# Fitting a minibinder to a helical patch on MltG

The surface covered by the binder was a largely hydrophobic patch on the endolytic transglycosylase MltG from a Spirochaetales bacterium, formed by two short helices and their neighboring loops. The binder was a helical protein of 90 residues.

Target sequence: MELTLSDVVIIASMIQRETNNPEQMPLIAQVIYNRLKDGMPLGIDATTRYGLKAWDRPLTTEDFNADYPYDTRRRRGLPPSGIGAPTLEALTAAFNPVYHDYFYYLHDKSGALHMGRTYDEHKENIANFLN

Starting binder sequence: SKLFKLVRKLLKPIMNVKEGDMEKREEIEKLLEEIFKEALKEVDDPEKKKKIEEFRKEFEEKKEKMREEAGADEYKEFILRTLVKVLILM

The two are predicted to dock like this:
């Protein structure tokens, strides 16, 4: 899969919404690239929130029932545009990801990143770190 | 691609911009000018070329003042936003 330079900017804007920790950004960038390469939905709620302008409220049943171009849980591939202004760190991470084969991640209460290669590993991380 | 490599080459110096280092800022601006030139070579659409050329002119009009007067954070943001907009216009 070949990405344009504007695609990399879109990815940077998503990384920025997923974490404020610059050390985590290259790792999350690679998860996004792994999902794109595998044809897997990106599953990033921030893109849906951007499309609906719903940053500070719970998403409703009506929100989930609408067909939104920015809904990366249902659509495959990148959203149609960036979802915010990336920092330099997010842009750098999008251009310089750290190679790995993880497809899932979560942040625990301390903000620490826990990654999984499979959904089963992700469920173990949920049980161990999110109670 | 040559443009991809130029962008990666630019990103590290931006992170290290210091107060009043005008030589480093000039180096950054030269790399950004190379990025404008390469972007114009890669774009075929005349309307996109026109928008990139107009934006290049805006950058040229602002760059000396920003180089000389902006603090490190303001200068980094100026260069970052310029880079992002060039890439989006393509």
């Amino acid at each position: 899969m070949e990405l344009t330079l504007s695609d990399v900017v879109i990815i940077a804007s998503m990384i920025q919404r997923e974490t404020n920790n610059p050390e985590q950004m290259p790792l999350i960038a690679q998860v996004i690239y792994n999902r794109l390469k595998d044809g897997m939905p990106l599953g990033i709620d921030a893109t849906t929130r951007y499309g609906l302008k719903a940053w500070d409220r719970p998403l409703t049943t009506e929100d989930f029932n609408a067909d939104y171009p920015y809904d990366t849980r249902r659509r495959r591939g990148l959203p149609p545009s960036g979802i915010g202004a990336p920092t330099l760190e997010a842009l750098t991470a999008a251009f310089n990801p750290v190679y790995h084969d993880y497809f899932y991640y979560l942040h625990d209460k301390s903000g620490a990143l826990h990654m999984g290669r499979t959904y089963d590993e992700h469920k173990e991380n949920i049980a161990n770190f999110l109670n | 691609s040559k443009l991809f490599k130029l962008v990666r080459k630019l990103l590290k110096p931006i992170m290290n911009v210091k107060e009043g280092d005008m030589e480093k800022r000039e180096e950054i601006e030269k790399l950004l000018e190379e990025i404008f030139k390469e972007a114009l070579k890669e774009v075929d659409d005349p309307e996109k070329k026109k928008k990139i050329e107009e934006f290049r002119k805006e950058f040229e009009e602002k760059k000396e003042k920003m180089r000389e007067e902006a603090g490190a954070d303001e200068y980094k943001e100026f260069i970052l936003r310029t880079l992002v907009k060039v890439l989006i216009l393509m």

One side of the target patch displayed Leu5 and Val9, and the other Leu88, Leu91 and Phe95, with Pro86, Thr87 and Asn96 in the loops. The binder met it with helices 1 and 4. All structures and effects on binding described here were computed, and however reasonable they seem, none was measured. Each step mutated the reference, the best binder found up to that point.

## Helix 1 and the binder's C-terminal end

The first step put methionine in place of Arg8 and phenylalanine in place of Leu11, and the calculation strongly disfavored the pair. Arg8 had rested on the target's Phe95 and hydrogen-bonded to its Asn96, while Leu11 had packed against target Leu91 and Phe95. The variant had no reliable bound pose. Methionine lacks arginine's hydrogen-bond donors, and a rigid ring may have crowded position 11, but the two effects could not be separated.

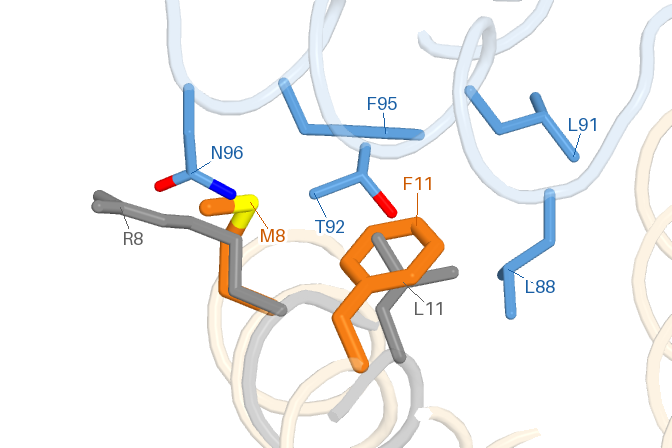
Methionine in place of Arg8 and phenylalanine in place of Leu11 near target Leu91, Phe95 and Asn96, with old side chains gray, new ones orange and target residues blue. Dashes in these pictures mark polar contacts in a single prediction; the discussion ignores those that don't recur across predictions.

Glutamine in place of Leu87, in helix 4, was far inferior by the score. The leucine had covered the target's Leu5 and Val9, and without it no convincing complex emerged. An amide pressed against hydrocarbon gives up water without gaining hydrogen-bond partners, a likely source of the penalty.

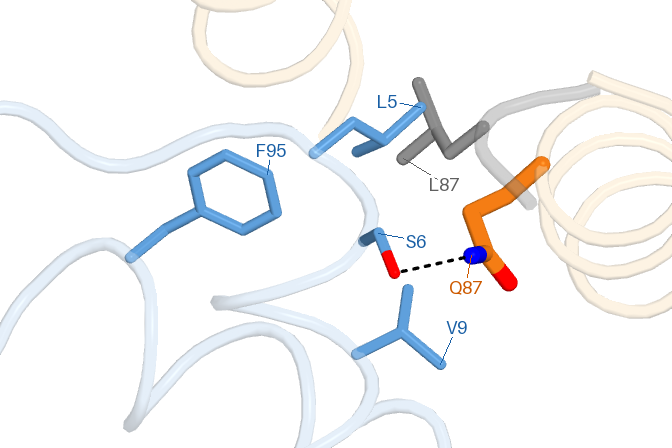
Glutamine in place of Leu87, beside target Leu5, Ser6, Val9 and Phe95.

Next came asparagine in place of Met90, which the calculation strongly favored. The terminal methionine had made no lasting contact, whereas the asparagine lay against target Leu5. The binder's Leu87 also gained a backbone-to-backbone hydrogen bond with target Ser6 and a contact with target Leu91. A small polar residue may have let the end of helix 4 settle more closely. This variant became the reference.

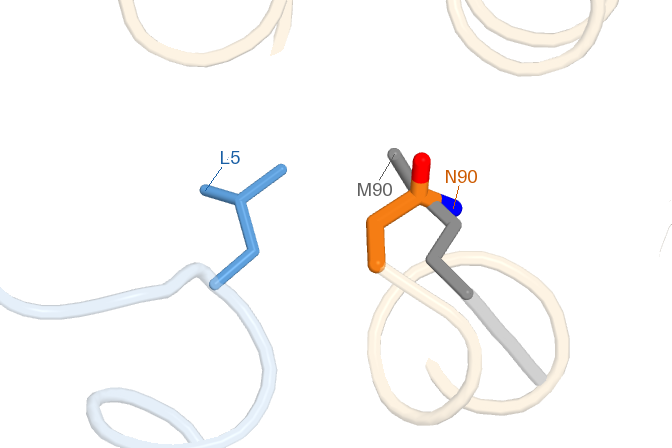
Asparagine in place of Met90, beside target Leu5.

With glycine in place of Val7 and lysine in place of Ile88, the design was far inferior by the score. The valine had touched target Phe95 and the isoleucine target Val9, and the variant could not be placed with confidence. Glycine removes packing and tends to destabilize helices, while lysine brings charge to a nonpolar site. Either could have been responsible.

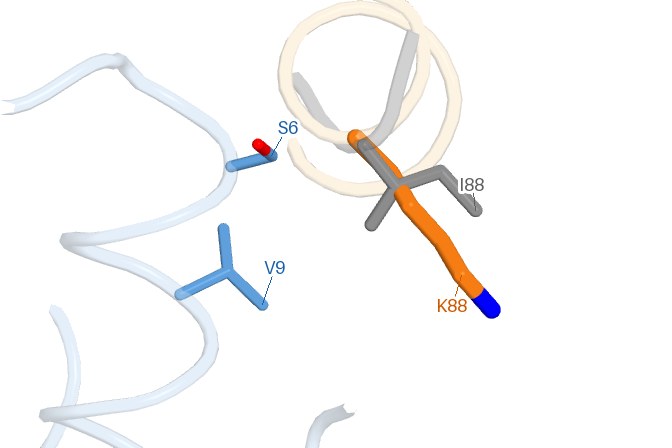
Lysine in place of Ile88 near target Ser6 and Val9, with the variant overlaid on the earlier design's pose.

## The binder's body and the central patch

Leucine in place of Val17, together with isoleucine in place of Ala39, was superior by the score and was carried forward. Neither position, one in a loop and one in helix 2, touched the target consistently before or after, and the binder's Leu87 even lost its contact with target Leu91. The contacts did not explain the gain, although better packing within the binder was a possibility.

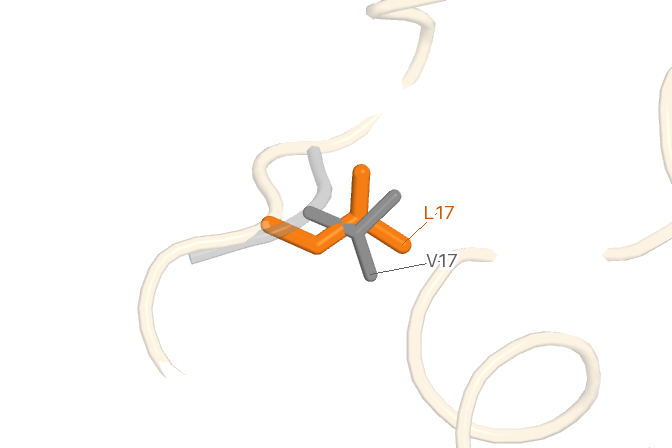
Leucine in place of Val17, with no target residue close enough to draw.

The calculation neither favored nor disfavored alanine in place of Leu87, so the reference stayed. Leucine had reached the target's Leu5, Val9 and Phe95. Alanine kept only Leu5 among these, but formed a backbone hydrogen bond with target Ser6. Elsewhere, the binder's Val7 gained target Leu5 and its Met15 lost target Glu89. Set beside the earlier glutamine, this suggested that nonpolar character mattered more than size at position 87.

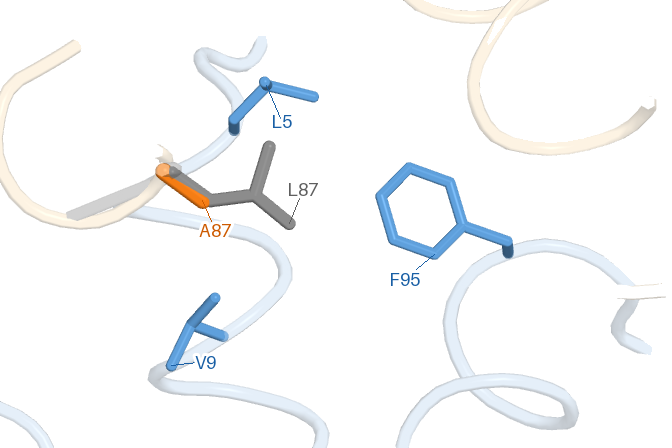
Alanine in place of Leu87, facing target Leu5, Val9 and Phe95.

Threonine in place of Leu11 was disfavored by the calculation. Leucine had packed against target Phe95, whereas threonine touched target Thr92 and hydrogen-bonded to target Asn96. The binder's Arg8 lost its packing on Phe95 as well. The new hydrogen bond apparently did not repay the loss of cover over the aromatic ring.

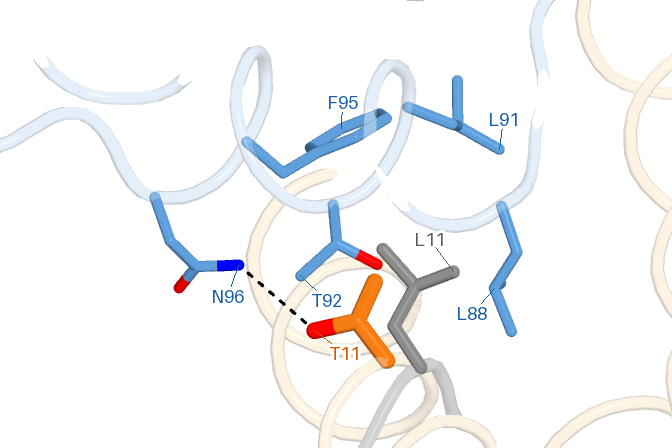
Threonine in place of Leu11, among target Leu91, Thr92, Phe95 and Asn96.

Methionine in place of Ile14 proved superior by the score and joined the reference. Both side chains packed against target Leu88, so the partner was unchanged. Methionine is longer, unbranched and more comfortable in a helix, and it may have fitted that leucine more easily.

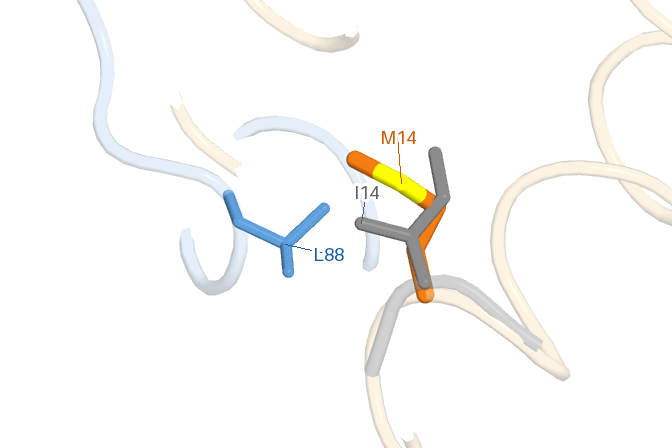
Methionine in place of Ile14, beside target Leu88.

The following step combined aspartate in place of Arg8 with leucine in place of Met14, and was heavily disfavored by the calculation. Arginine had packed on target Phe95 and hydrogen-bonded to its backbone. Aspartate did neither, bonding to target Asn96 instead, while leucine maintained the contact with target Leu88. The short, negative side chain was the likelier culprit, though neither mutation was tested alone.

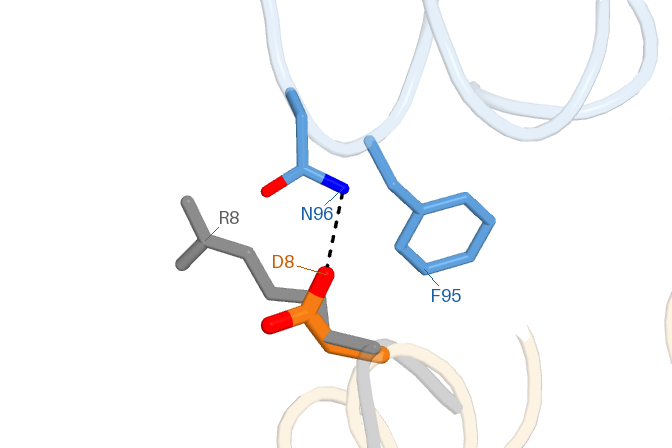
Aspartate in place of Arg8, near target Phe95 and Asn96.

By the score, tyrosine in place of Val84 was inferior. Valine had only grazed the target's Val9 and Leu91. Tyrosine packed against target Val9 and Pro86, but the binder's Leu80 lost its contact with target Thr87. The bulky ring may have nudged helix 4 away, making its own contacts at a neighbor's expense.

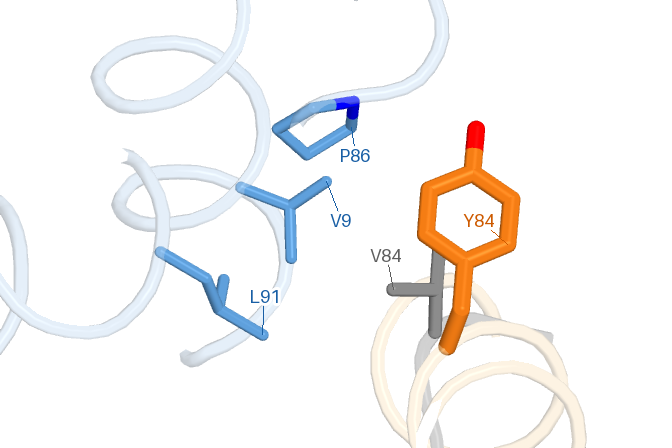
Tyrosine in place of Val84, near target Val9, Pro86 and Leu91.

## The binder's outer helices

Glycine in place of Lys62 left the design level with the reference by the score and was not kept. Neither residue at this helix 3 position made lasting contact with the target. Any cost of glycine to helix stability did not show in the comparison.

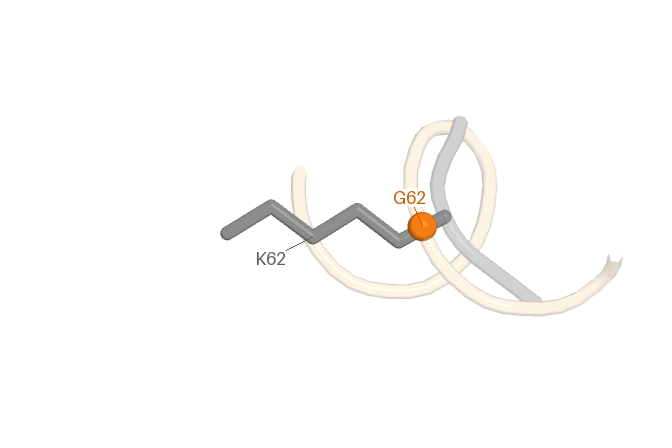
Glycine in place of Lys62, with no target residue within drawing range.

The calculation was also indifferent to lysine in place of Glu26 combined with alanine in place of Glu47, and the reference stood. These positions, in helices 2 and 3, had no stable target partner in either design. The pair made the binder more positive, which seemed to matter little away from the interface.

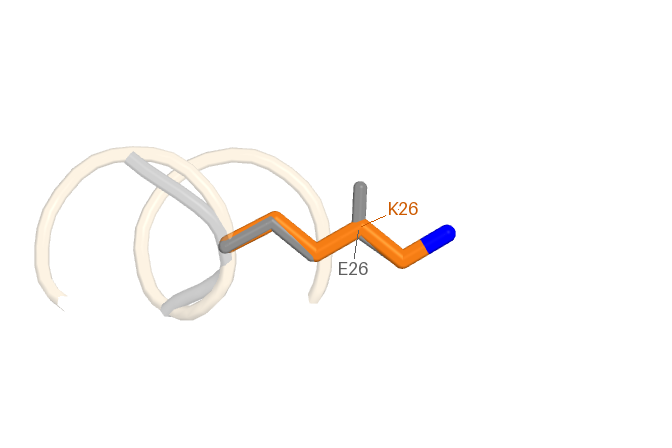
Lysine in place of Glu26, with no target residue nearby to show.

## Around the target's Phe95, Leu5 and Val9

Lysine in place of Arg8 was about equal by the score, so arginine remained. Lysine preserved the packing on target Phe95 but lacked the hydrogen bond to its backbone, which therefore looked dispensable. The two residues share a long aliphatic stem and a positive tip. Aspartate had neither feature and methionine lacked the charge, although both had been tried only alongside other mutations.

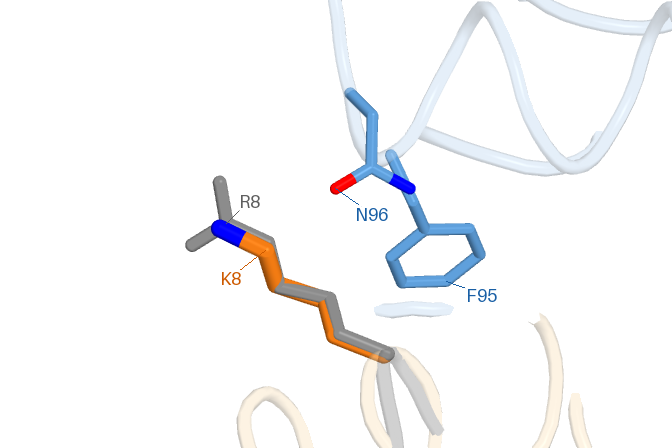
Lysine in place of Arg8, next to target Phe95 and Asn96.

Isoleucine in place of Val7, paired with alanine in place of Leu87, was neither superior nor inferior by the score and was set aside. Isoleucine kept valine's contact with target Phe95 and added target Leu5, which the binder's Ile39 now reached too. Alanine again gave up target Val9 and Phe95, retained Leu5 and bonded to the backbone of target Ser6. Since alanine alone had also been neutral, the larger residue at position 7 appeared to add little.

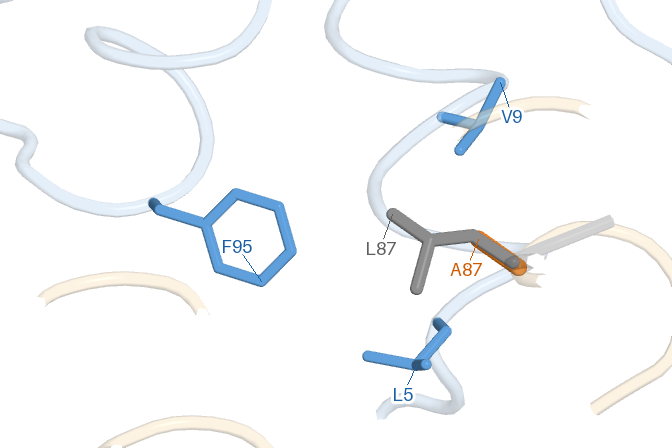
Alanine in place of Leu87, shown with target Leu5, Val9 and Phe95.

Tryptophan in place of Leu11 and arginine in place of Met15 were, together, sharply disfavored by the calculation. Leu11 had nestled among the target's Leu91, Thr92 and Phe95, and Met15 had lain across its Leu88, Glu89 and Thr92. The variant gave no trustworthy binding arrangement. Arginine might have been expected to suit the target's glutamate, but it also brought charge near a leucine, and tryptophan may have been too large. The blame could not be divided.

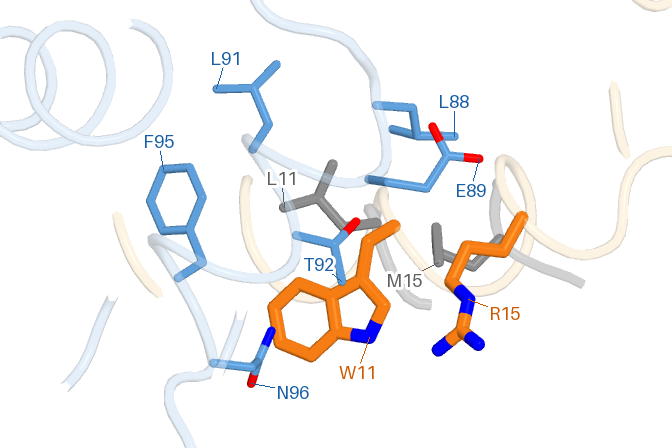
Tryptophan in place of Leu11 and arginine in place of Met15, near target Leu88, Glu89, Leu91, Thr92 and Phe95.

Isoleucine in place of Lys2 drew no clear preference from the calculation and was not adopted. Although it sat near the interface residues of helix 1, position 2 engaged the target with neither side chain, so the added hydrophobic surface had no target partner.

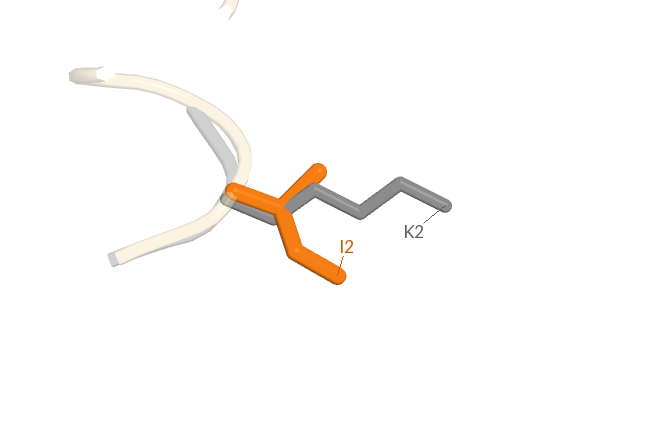
Isoleucine in place of Lys2, with no target residue close enough to appear.

Valine in place of Ile88 roughly tied with the reference by the score, leaving it unchanged. Both branched, nonpolar side chains packed against target Val9, and isoleucine's extra carbon appeared unnecessary for that contact.

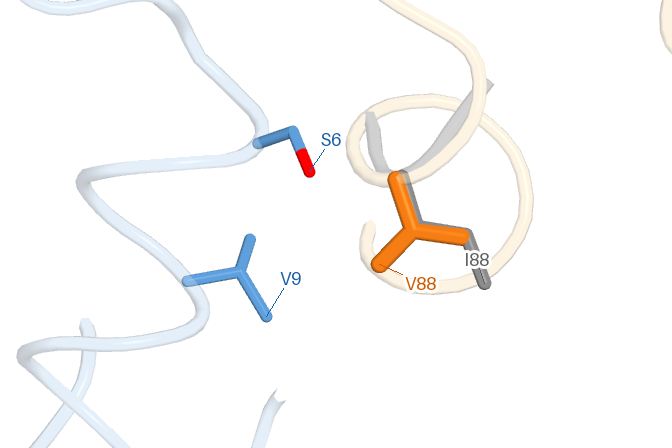
Valine in place of Ile88, beside target Ser6 and Val9.

## The whole interface

The best design carried methionine in place of Ile14, leucine in place of Val17, isoleucine in place of Ala39 and asparagine in place of Met90. It was far superior to the starting binder by the score, and its interface was predicted with confidence.

Final binder sequence: SKLFKLVRKLLKPMMNLKEGDMEKREEIEKLLEEIFKEILKEVDDPEKKKKIEEFRKEFEEKKEKMREEAGADEYKEFILRTLVKVLILN

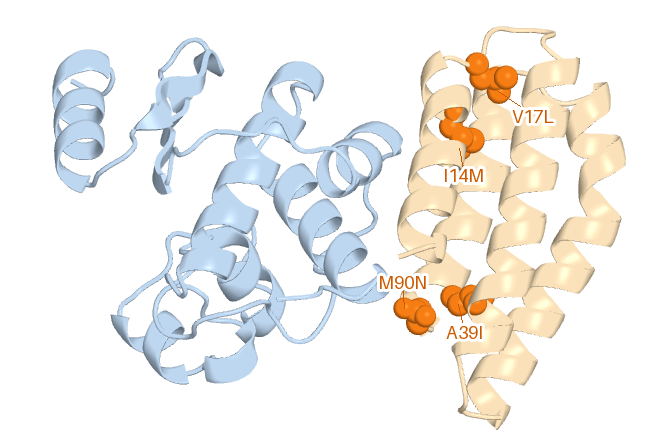
The final complex, with the target pale blue, the binder pale orange and side chains that differ from the start as orange spheres.

The predictions favored nonpolar cover across the patch, with side chains sized to fit. In helix 1, Phe4, Val7, Arg8 and Leu11 gathered around target Phe95. Position 11 did best with leucine, position 8 accepted either long basic residue, and position 7 tolerated valine or isoleucine. Methionines at 14 and 15 covered target Leu88, joined by the binder's Leu80.

Over the target's Leu5 and Val9, the predictions favored leucine or alanine at binder position 87 and isoleucine or valine at 88. Leu3 and Phe4 helped cover target Leu5, as did the terminal asparagine, which was much preferred to methionine. Leu17 and Ile39 helped as a pair without steady target contact.

The clearest mutations to avoid, according to the predictions, were glutamine at 87, threonine at 11 and tyrosine at 84. Paired mutations also cast suspicion on aromatic rings at 11, glycine at 7, methionine or aspartate at 8, leucine at 14, and positive charge at 15 or 88. On this surface, a new hydrogen bond or contact did not make up for disturbed hydrophobic packing in the designs where the score fell.